# Minibinder design against an Aeromonas VOC domain-containing protein

A phenylalanine, set between an alanine and an arginine on a β-strand, marks the site considered here on a VOC domain-containing protein from Aeromonas. All structures, and every gain, loss or tie, are computed rather than measured.

Target sequence: MFDHVEIKVVRFDSCQHFYATVLAPLLIELKWSDEAAAGFGLMGRDHVGFLIERGQQGASCHLAFRADDATQVDAFHHAGIKAGFACNGLPGLRPHGLRPHYAPNYYAAFLGDPDGSNIEAMTYIESSHAANTSQHCATQQKALHSVNPGPEKYT

Starting minibinder, 63 residues: MSEIVREFFLKEDSSVRINDPNAEVEITEDEVIVKRDGQEIKVTGKNLEVEVEDGSIKITAKR

Computed backbone of the complex, before any changes:
Amino acid sequence: MFDHVEIKVVRFDSCQHFYATVLAPLLIELKWSDEAAAGFGLMGRDHVGFLIERGQQGASCHLAFRADDATQVDAFHHAGIKAGFACNGLPGLRPHGLRPHYAPNYYAAFLGDPDGSNIEAMTYIESSHAANTSQHCATQQKALHSVNPGPEKYT
Amino acid sequence: MSEIVREFFLKEDSSVRINDPNAEVEITEDEVIVKRDGQEIKVTGKNLEVEVEDGSIKITAKR
Repeated sequence: MFDHVEIKVVRFDSCQHFYATVLAPLLIELKWSDEAAAGFGLMGRDHVGFLIERGQQGASCHLAFRADDATQVDAFHHAGIKAGFACNGLPGLRPHGLRPHYAPNYYAAFLGDPDGSNIEAMTYIESSHAANTSQHCATQQKALHSVNPGPEKYT
Repeated sequence: MSEIVREFFLKEDSSVRINDPNAEVEITEDEVIVKRDGQEIKVTGKNLEVEVEDGSIKITAKR
């Protein structure tokens, strides 16, 4: 269990709102905040694992959060777009052309935080999971689901 | 469950702090890997400087 990881942000209030919004679908919630810092952690745990700190120089960086499944990745991105934050990459499988070291089953989405850092949510779709997920991605995850997160039937 | 943070790419004058007294640290030329209970955080960047103090790992990308 990591105690916590922290970064500096310049647009602190906007960044706090961004992370509180887009991390909630990953089951990561704001645990506490004050005028200098805000701490986030997994729901149901009394632990702060990610902290943003007000600073004069922002971390222009790329952060990746690991999701439990592709549905959380989709929800992460949708939440950010719905709230008006920048899209840095739609949810989807990441083919070899972008990052040769990515595994073939790498599924990710990207948002820009208010400071311009690149924020990624990702998961691995295993071969057996890829077969199950191909029903979502290859046949039905197309435009309909990405346009509207409505609860398609699934029972 | 979701993992809070998996990976950082640090640009110049950026830093990240990982506070974990039980984490293992592996340092190479352009990469610092912090491991805990089968989870890992990878930090990449140029001229990485690692400062370890009482369970706090600060990784800074120097110019």

Each mutant is compared with the template, the best design so far, and every mutation is in the binder. The first template is the starting design, which has no reliably predicted placement on the target.

Mutant 1. Changing Arg36 to Leu in strand 4 and Lys42 to Leu in strand 5 gives a predicted loss. Two positive charges become hydrocarbon, but neither design docks convincingly, so contacts offer no explanation. The template stays.

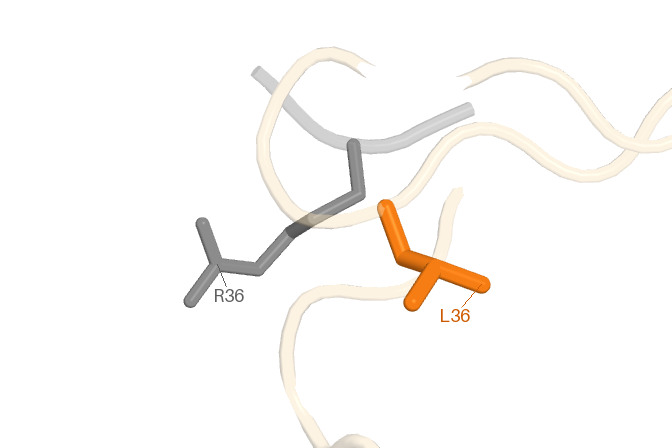
Arg36 to Leu, with the old binder laid onto the new pose and no target residue near enough to draw; close-ups show old side chains gray, new ones orange and target residues blue. The close-ups each come from a single predicted structure, whose polar contacts are dashed; the text follows the consensus of the predictions, so the two can differ.

Mutant 2. With Phe9 to Gln in strand 1 and Asn19 to Phe in strand 2, the design ranks lower. One strand loses a ring and the next gains one. The placement remains uncertain, leaving no contacts to interpret, and the pair is dropped.

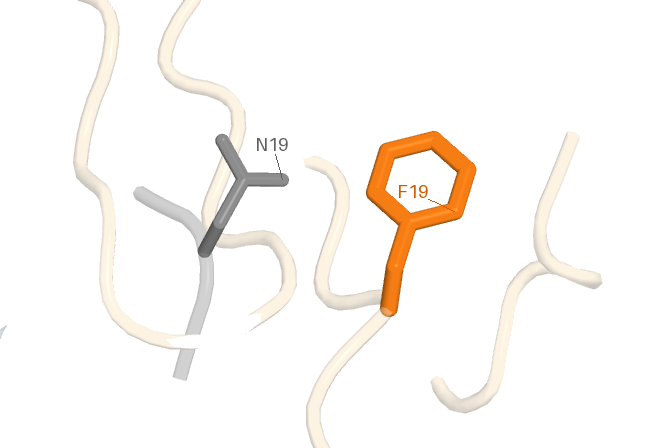
Asn19 to Phe, with the old binder laid onto the new pose and no target residue in range.

Mutant 3. Ile4 to Phe, Glu7 to Ala and Phe9 to Gln are together predicted to boost binding. A defined complex appears. Phe4, in the loop before strand 1, nestles among target Ile28, Leu42, Gly49, Phe50 and Phe65, hydrophobic surroundings that suit an aromatic ring. The backbones of binder residues 4, 7 and 9 hydrogen-bond to target Arg66, Ala64 and His62 respectively, as in a shared β-sheet, and Ala7 touches target Leu98. Credit cannot be divided, and all three carry forward.

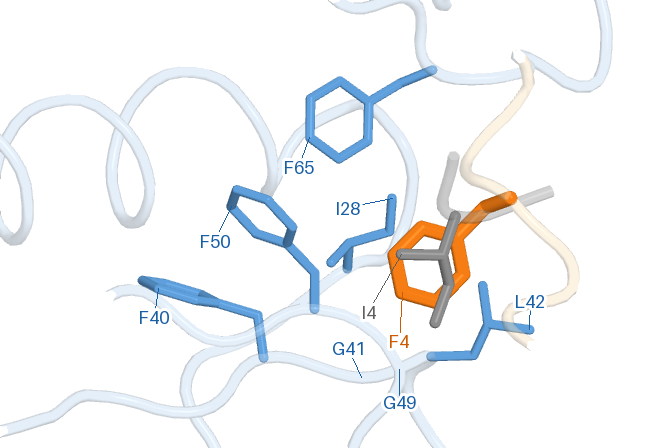
Ile4 to Phe, with target Ile28, Leu42, Phe50 and Phe65 among the residues drawn.

Mutant 4. Predicted affinity falls with Phe4 to Leu and Arg6 to Lys. The pose becomes unreliable. Leucine may fill the hydrophobic pocket less well than the ring, while lysine keeps the positive charge that Arg6 holds near target Arg99. Neither mutation is retained.

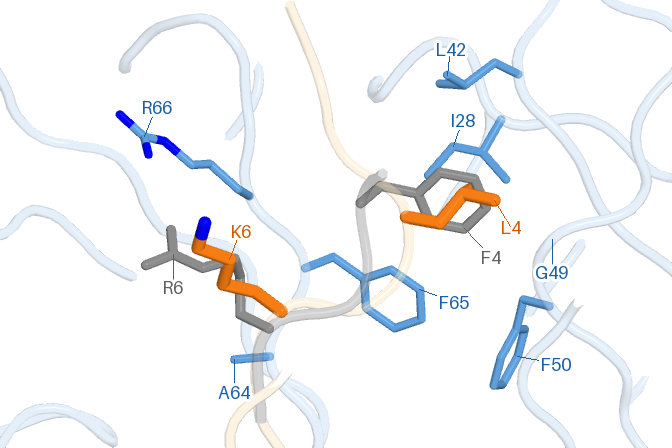
Phe4 to Leu and Arg6 to Lys, near target Phe50, Ala64, Phe65 and Arg66.

Mutant 5. Ser14 to Thr in strand 2 and Ile41 to Val in strand 5 reduce predicted binding. In the template, Ser14 rests against target Ala59 and Ile41 grazes target Val5; the mutant has no dependable pose. A branched side chain at 14 may fit poorly, but this is not tested alone. The template stands.

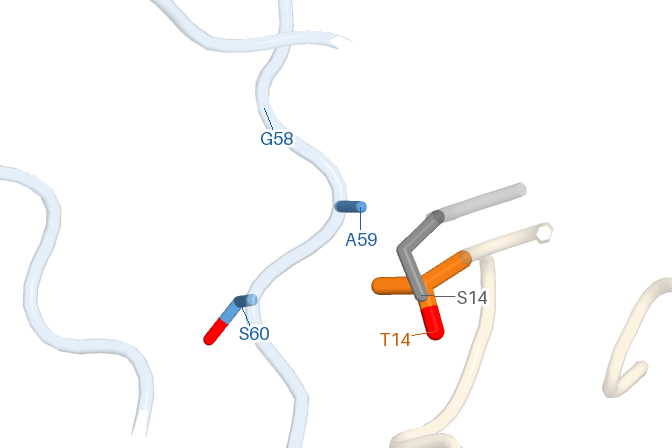
Ser14 to Thr beside target Gly58, Ala59 and Ser60.

Mutant 6. Arg6 to His with Asn19 to Phe yields a predicted gain. His6 keeps the backbone bond to target Ala64 and adds packing against Ala64, Arg66 and Met122; being mostly neutral, it probably relieves repulsion from target Arg99. Phe19 lies against target His4 and Glu6 and keeps the backbone bond to His4, giving up asparagine's other hydrogen bonds. Binder Lys11 loses its backbone bond to target Ser60. This becomes the template.

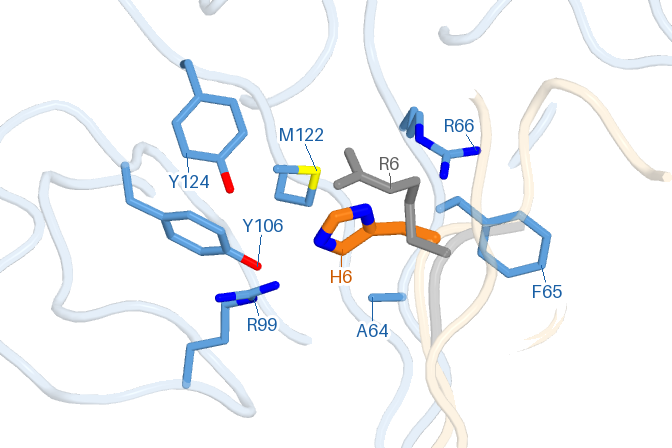
Arg6 to His, with target Ala64, Arg66, Arg99 and Met122.

Mutant 7. His6 to Leu and Phe19 to Ser leave predicted binding about unchanged. Leu6 contacts target Arg66, Arg99 and Met122, while Ser19 trades packing on target Glu6 for extra hydrogen bonds to Asp3 and His4. Both keep their backbone pairing, which suggests that neither position demands a ring, though opposing effects could cancel. The template is kept.

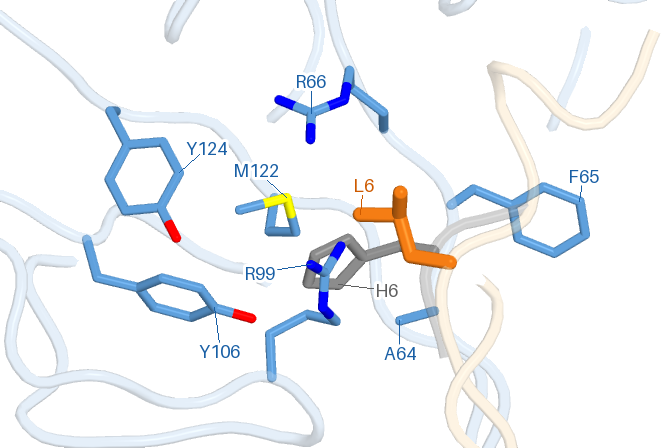
His6 to Leu, with target Ala64, Arg66, Arg99 and Met122.

Mutant 8. Phe8 to Val, Gln9 to Ile and Ile18 to Gln produce a large predicted loss. The binder no longer docks reliably. In the template, Phe8 covers target Val5, Ile7 and Leu63, Ile18 also meets Val5, and Gln9 pairs with target His62. Shrinking one hydrophobic side chain and making another polar probably undermines this patch. All three are discarded.

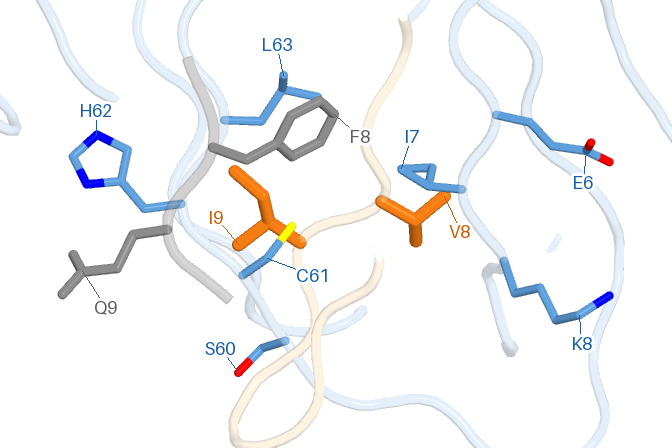
Phe8 to Val and Gln9 to Ile, laid onto the earlier pose near target Ile7, His62 and Leu63.

Mutant 9. The design with Met1 to Leu and Asp13 to Gly ranks higher. Residue 1 keeps its backbone hydrogen bond to target Asp3, and residue 13, in strand 2, loses a marginal touch on target Ala59. The contacts do not account for the gain. Both mutations join the template.

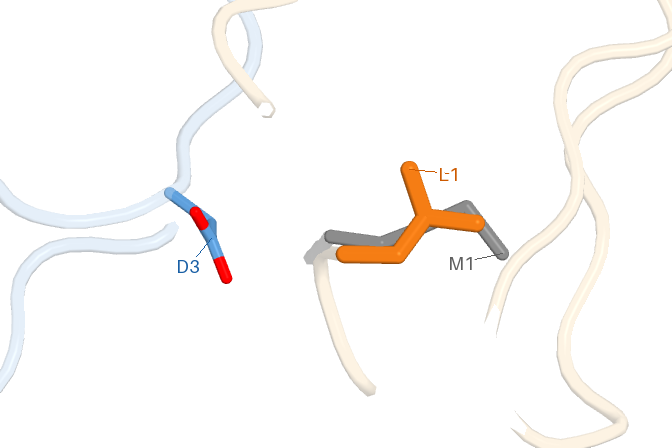
Met1 to Leu beside target Asp3.

Mutant 10. Ser2 to Ala and Glu40 to Phe are predicted to diminish binding. Ala2 sits against target Gly49, where serine makes only light contact. Phe40, in strand 5, finds no steady partner and forfeits the glutamate's salt bridge to target Arg99, a plausible cost. Binder Val5 also loses a hydrogen bond to target Arg66. The template is unchanged.

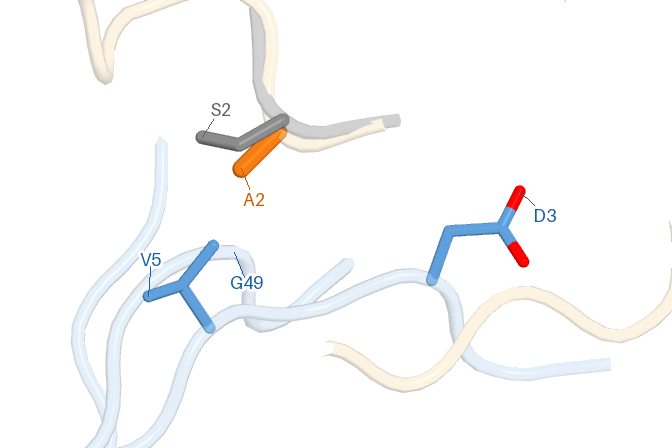
Ser2 to Ala near target Asp3, Val5 and Gly49.

Mutant 11. With Asp20 to Tyr and Arg36 to Lys, predicted affinity falls sharply. No trustworthy pose remains. Loop residue Asp20 lies near the like-charged target Asp3, which forms a salt bridge with binder Arg36. Lysine may not reproduce that bridge, or tyrosine may be too bulky. Neither is kept.

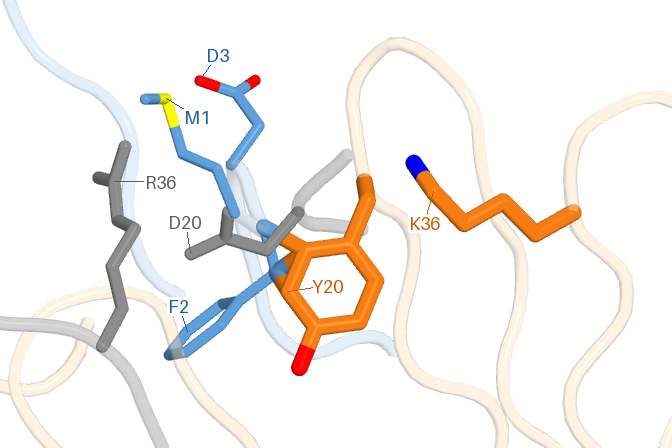
Asp20 to Tyr and Arg36 to Lys, near target Met1, Phe2 and Asp3.

Mutant 12. Val5 to Asp, Glu12 to Gln and Glu40 to Asp rank far lower. The docking becomes uncertain. Binder Val5 packs against target Val5, Phe50 and Phe65, where burying a charge would be costly. The shorter Asp40 may also miss target Arg99, whereas Glu12 has no steady contact to lose. The template remains.

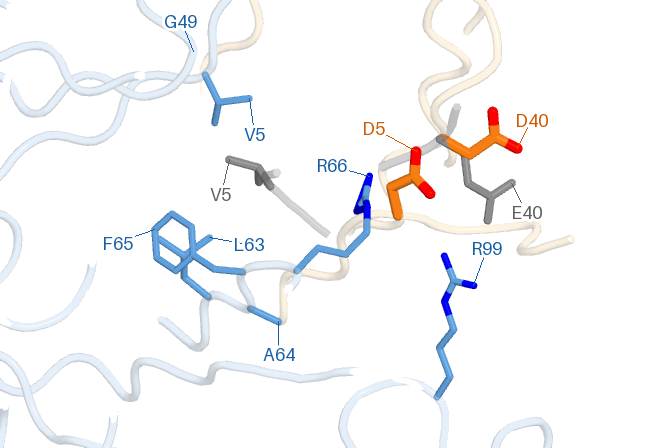
Val5 to Asp and Glu40 to Asp, laid onto the earlier pose near target Val5, Phe65 and Arg99.

Mutant 13. Ser14 to Ala and Lys42 to Leu improve predicted binding. Ala14 preserves the contact with target Ala59. Leu42 lies against target Arg99, replacing a likely charge repulsion with packing, and binder Val16 gains contact with target Ile7. Leu42 also features in the lower-ranked mutant 1, so any benefit may require an established interface. Both mutations carry forward.

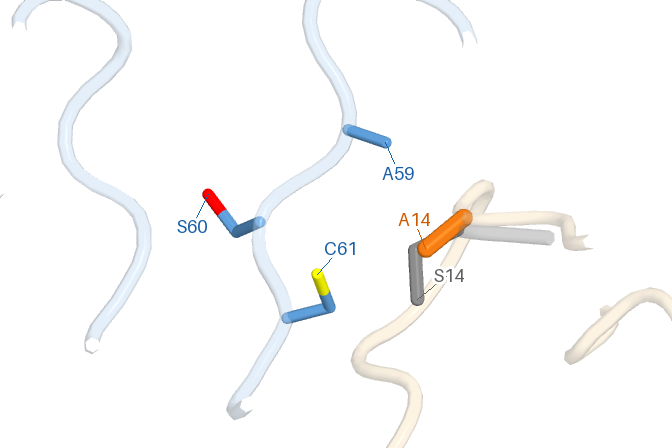
Ser14 to Ala beside target Ala59, Ser60 and Cys61.

Mutant 14. A large predicted loss follows Leu10 to Asn and Arg17 to Lys. The complex is no longer well defined. Leu10, in strand 1, only brushes target Ser60 and Cys61, and Arg17 pairs with target Glu6 through backbone atoms that lysine shares. These contacts leave the size of the loss unexplained. The pair is dropped.

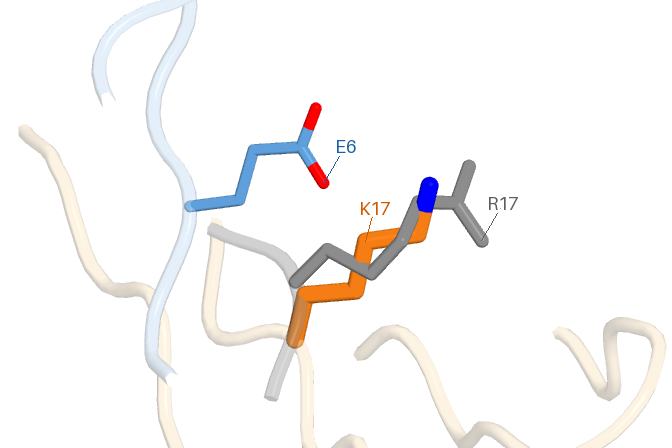
Arg17 to Lys, laid onto the earlier pose beside target Glu6.

Mutant 15. Glu12 to Pro and Gln39 to Glu are roughly neutral for predicted binding. Neither original residue has a steady target contact. Pro12, in a loop, just reaches target Ala59, and Glu39, in strand 5, just reaches target Arg66. Both positions appear peripheral, and the template holds.

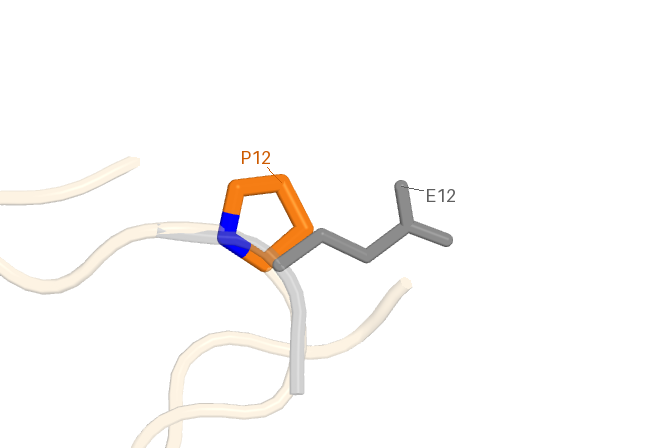
Glu12 to Pro, with no target residue near enough to draw.

Mutant 16. Ile18 to Val with Glu40 to Lys ranks lower. The shorter Val18 only skims target His4 and Val5, where isoleucine packs against Val5. Lys40 loses the glutamate's now faint contacts with target Arg66 and Arg99, and its charge suits neither. Either mutation could be responsible, and neither is kept.

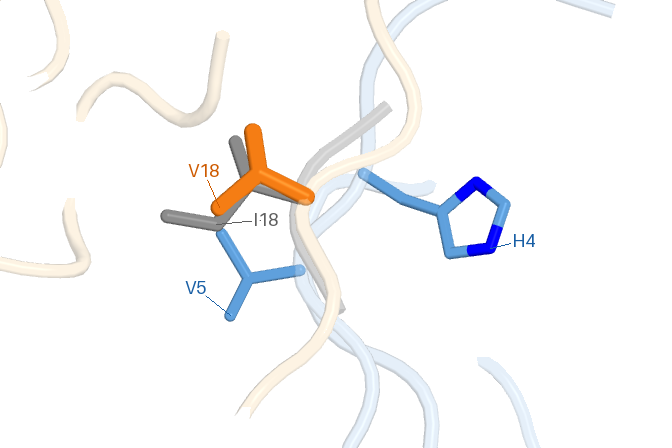
Ile18 to Val beside target His4 and Val5.

The best design is mutant 13, which ranks far above the start and has a confidently predicted interface: LSEFVHAFQLKEGASVRIFDPNAEVEITEDEVIVKRDGQEILVTGKNLEVEVEDGSIKITAKR

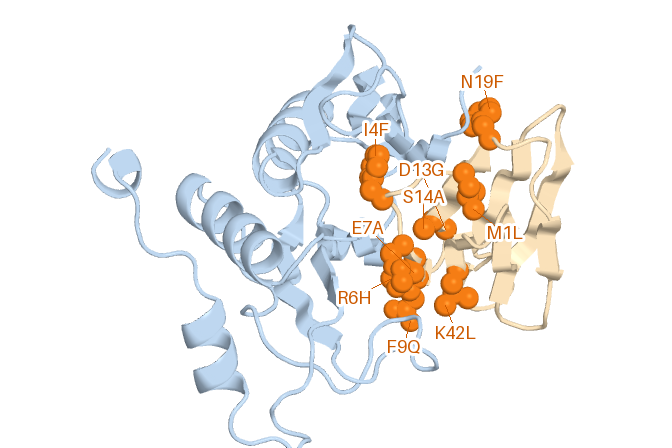
The final complex, with the target pale blue, the binder pale orange and side chains that differ from the start as orange spheres.

The predictions favor a binder that pairs with two target strands. Binder residues 4 to 11 make backbone bonds along target Arg66, Ala64, His62 and Ser60, while residues 17 and 19 bond to target Glu6 and His4. The favored hydrophobic side chains are Phe4 in the pocket around target Phe50 and Phe65, Val5 beside it, and Phe8, Val16 and Ile18 over the patch of target Val5, Ile7 and Leu63. Small residues appear to suit positions 7 and 14, while 12, 19 and 39 tolerate variety.

Near target Arg66 and Arg99, the predictions prefer histidine or leucine at binder position 6, leucine at 42 and glutamate at 40. Binder Arg36 supplies the opposite charge for target Asp3. Since these preferences come from combined mutations, they are inferences, but they advise against shrinking the hydrophobic side chains, making them polar or charged, or placing positive charge beside target Arg99.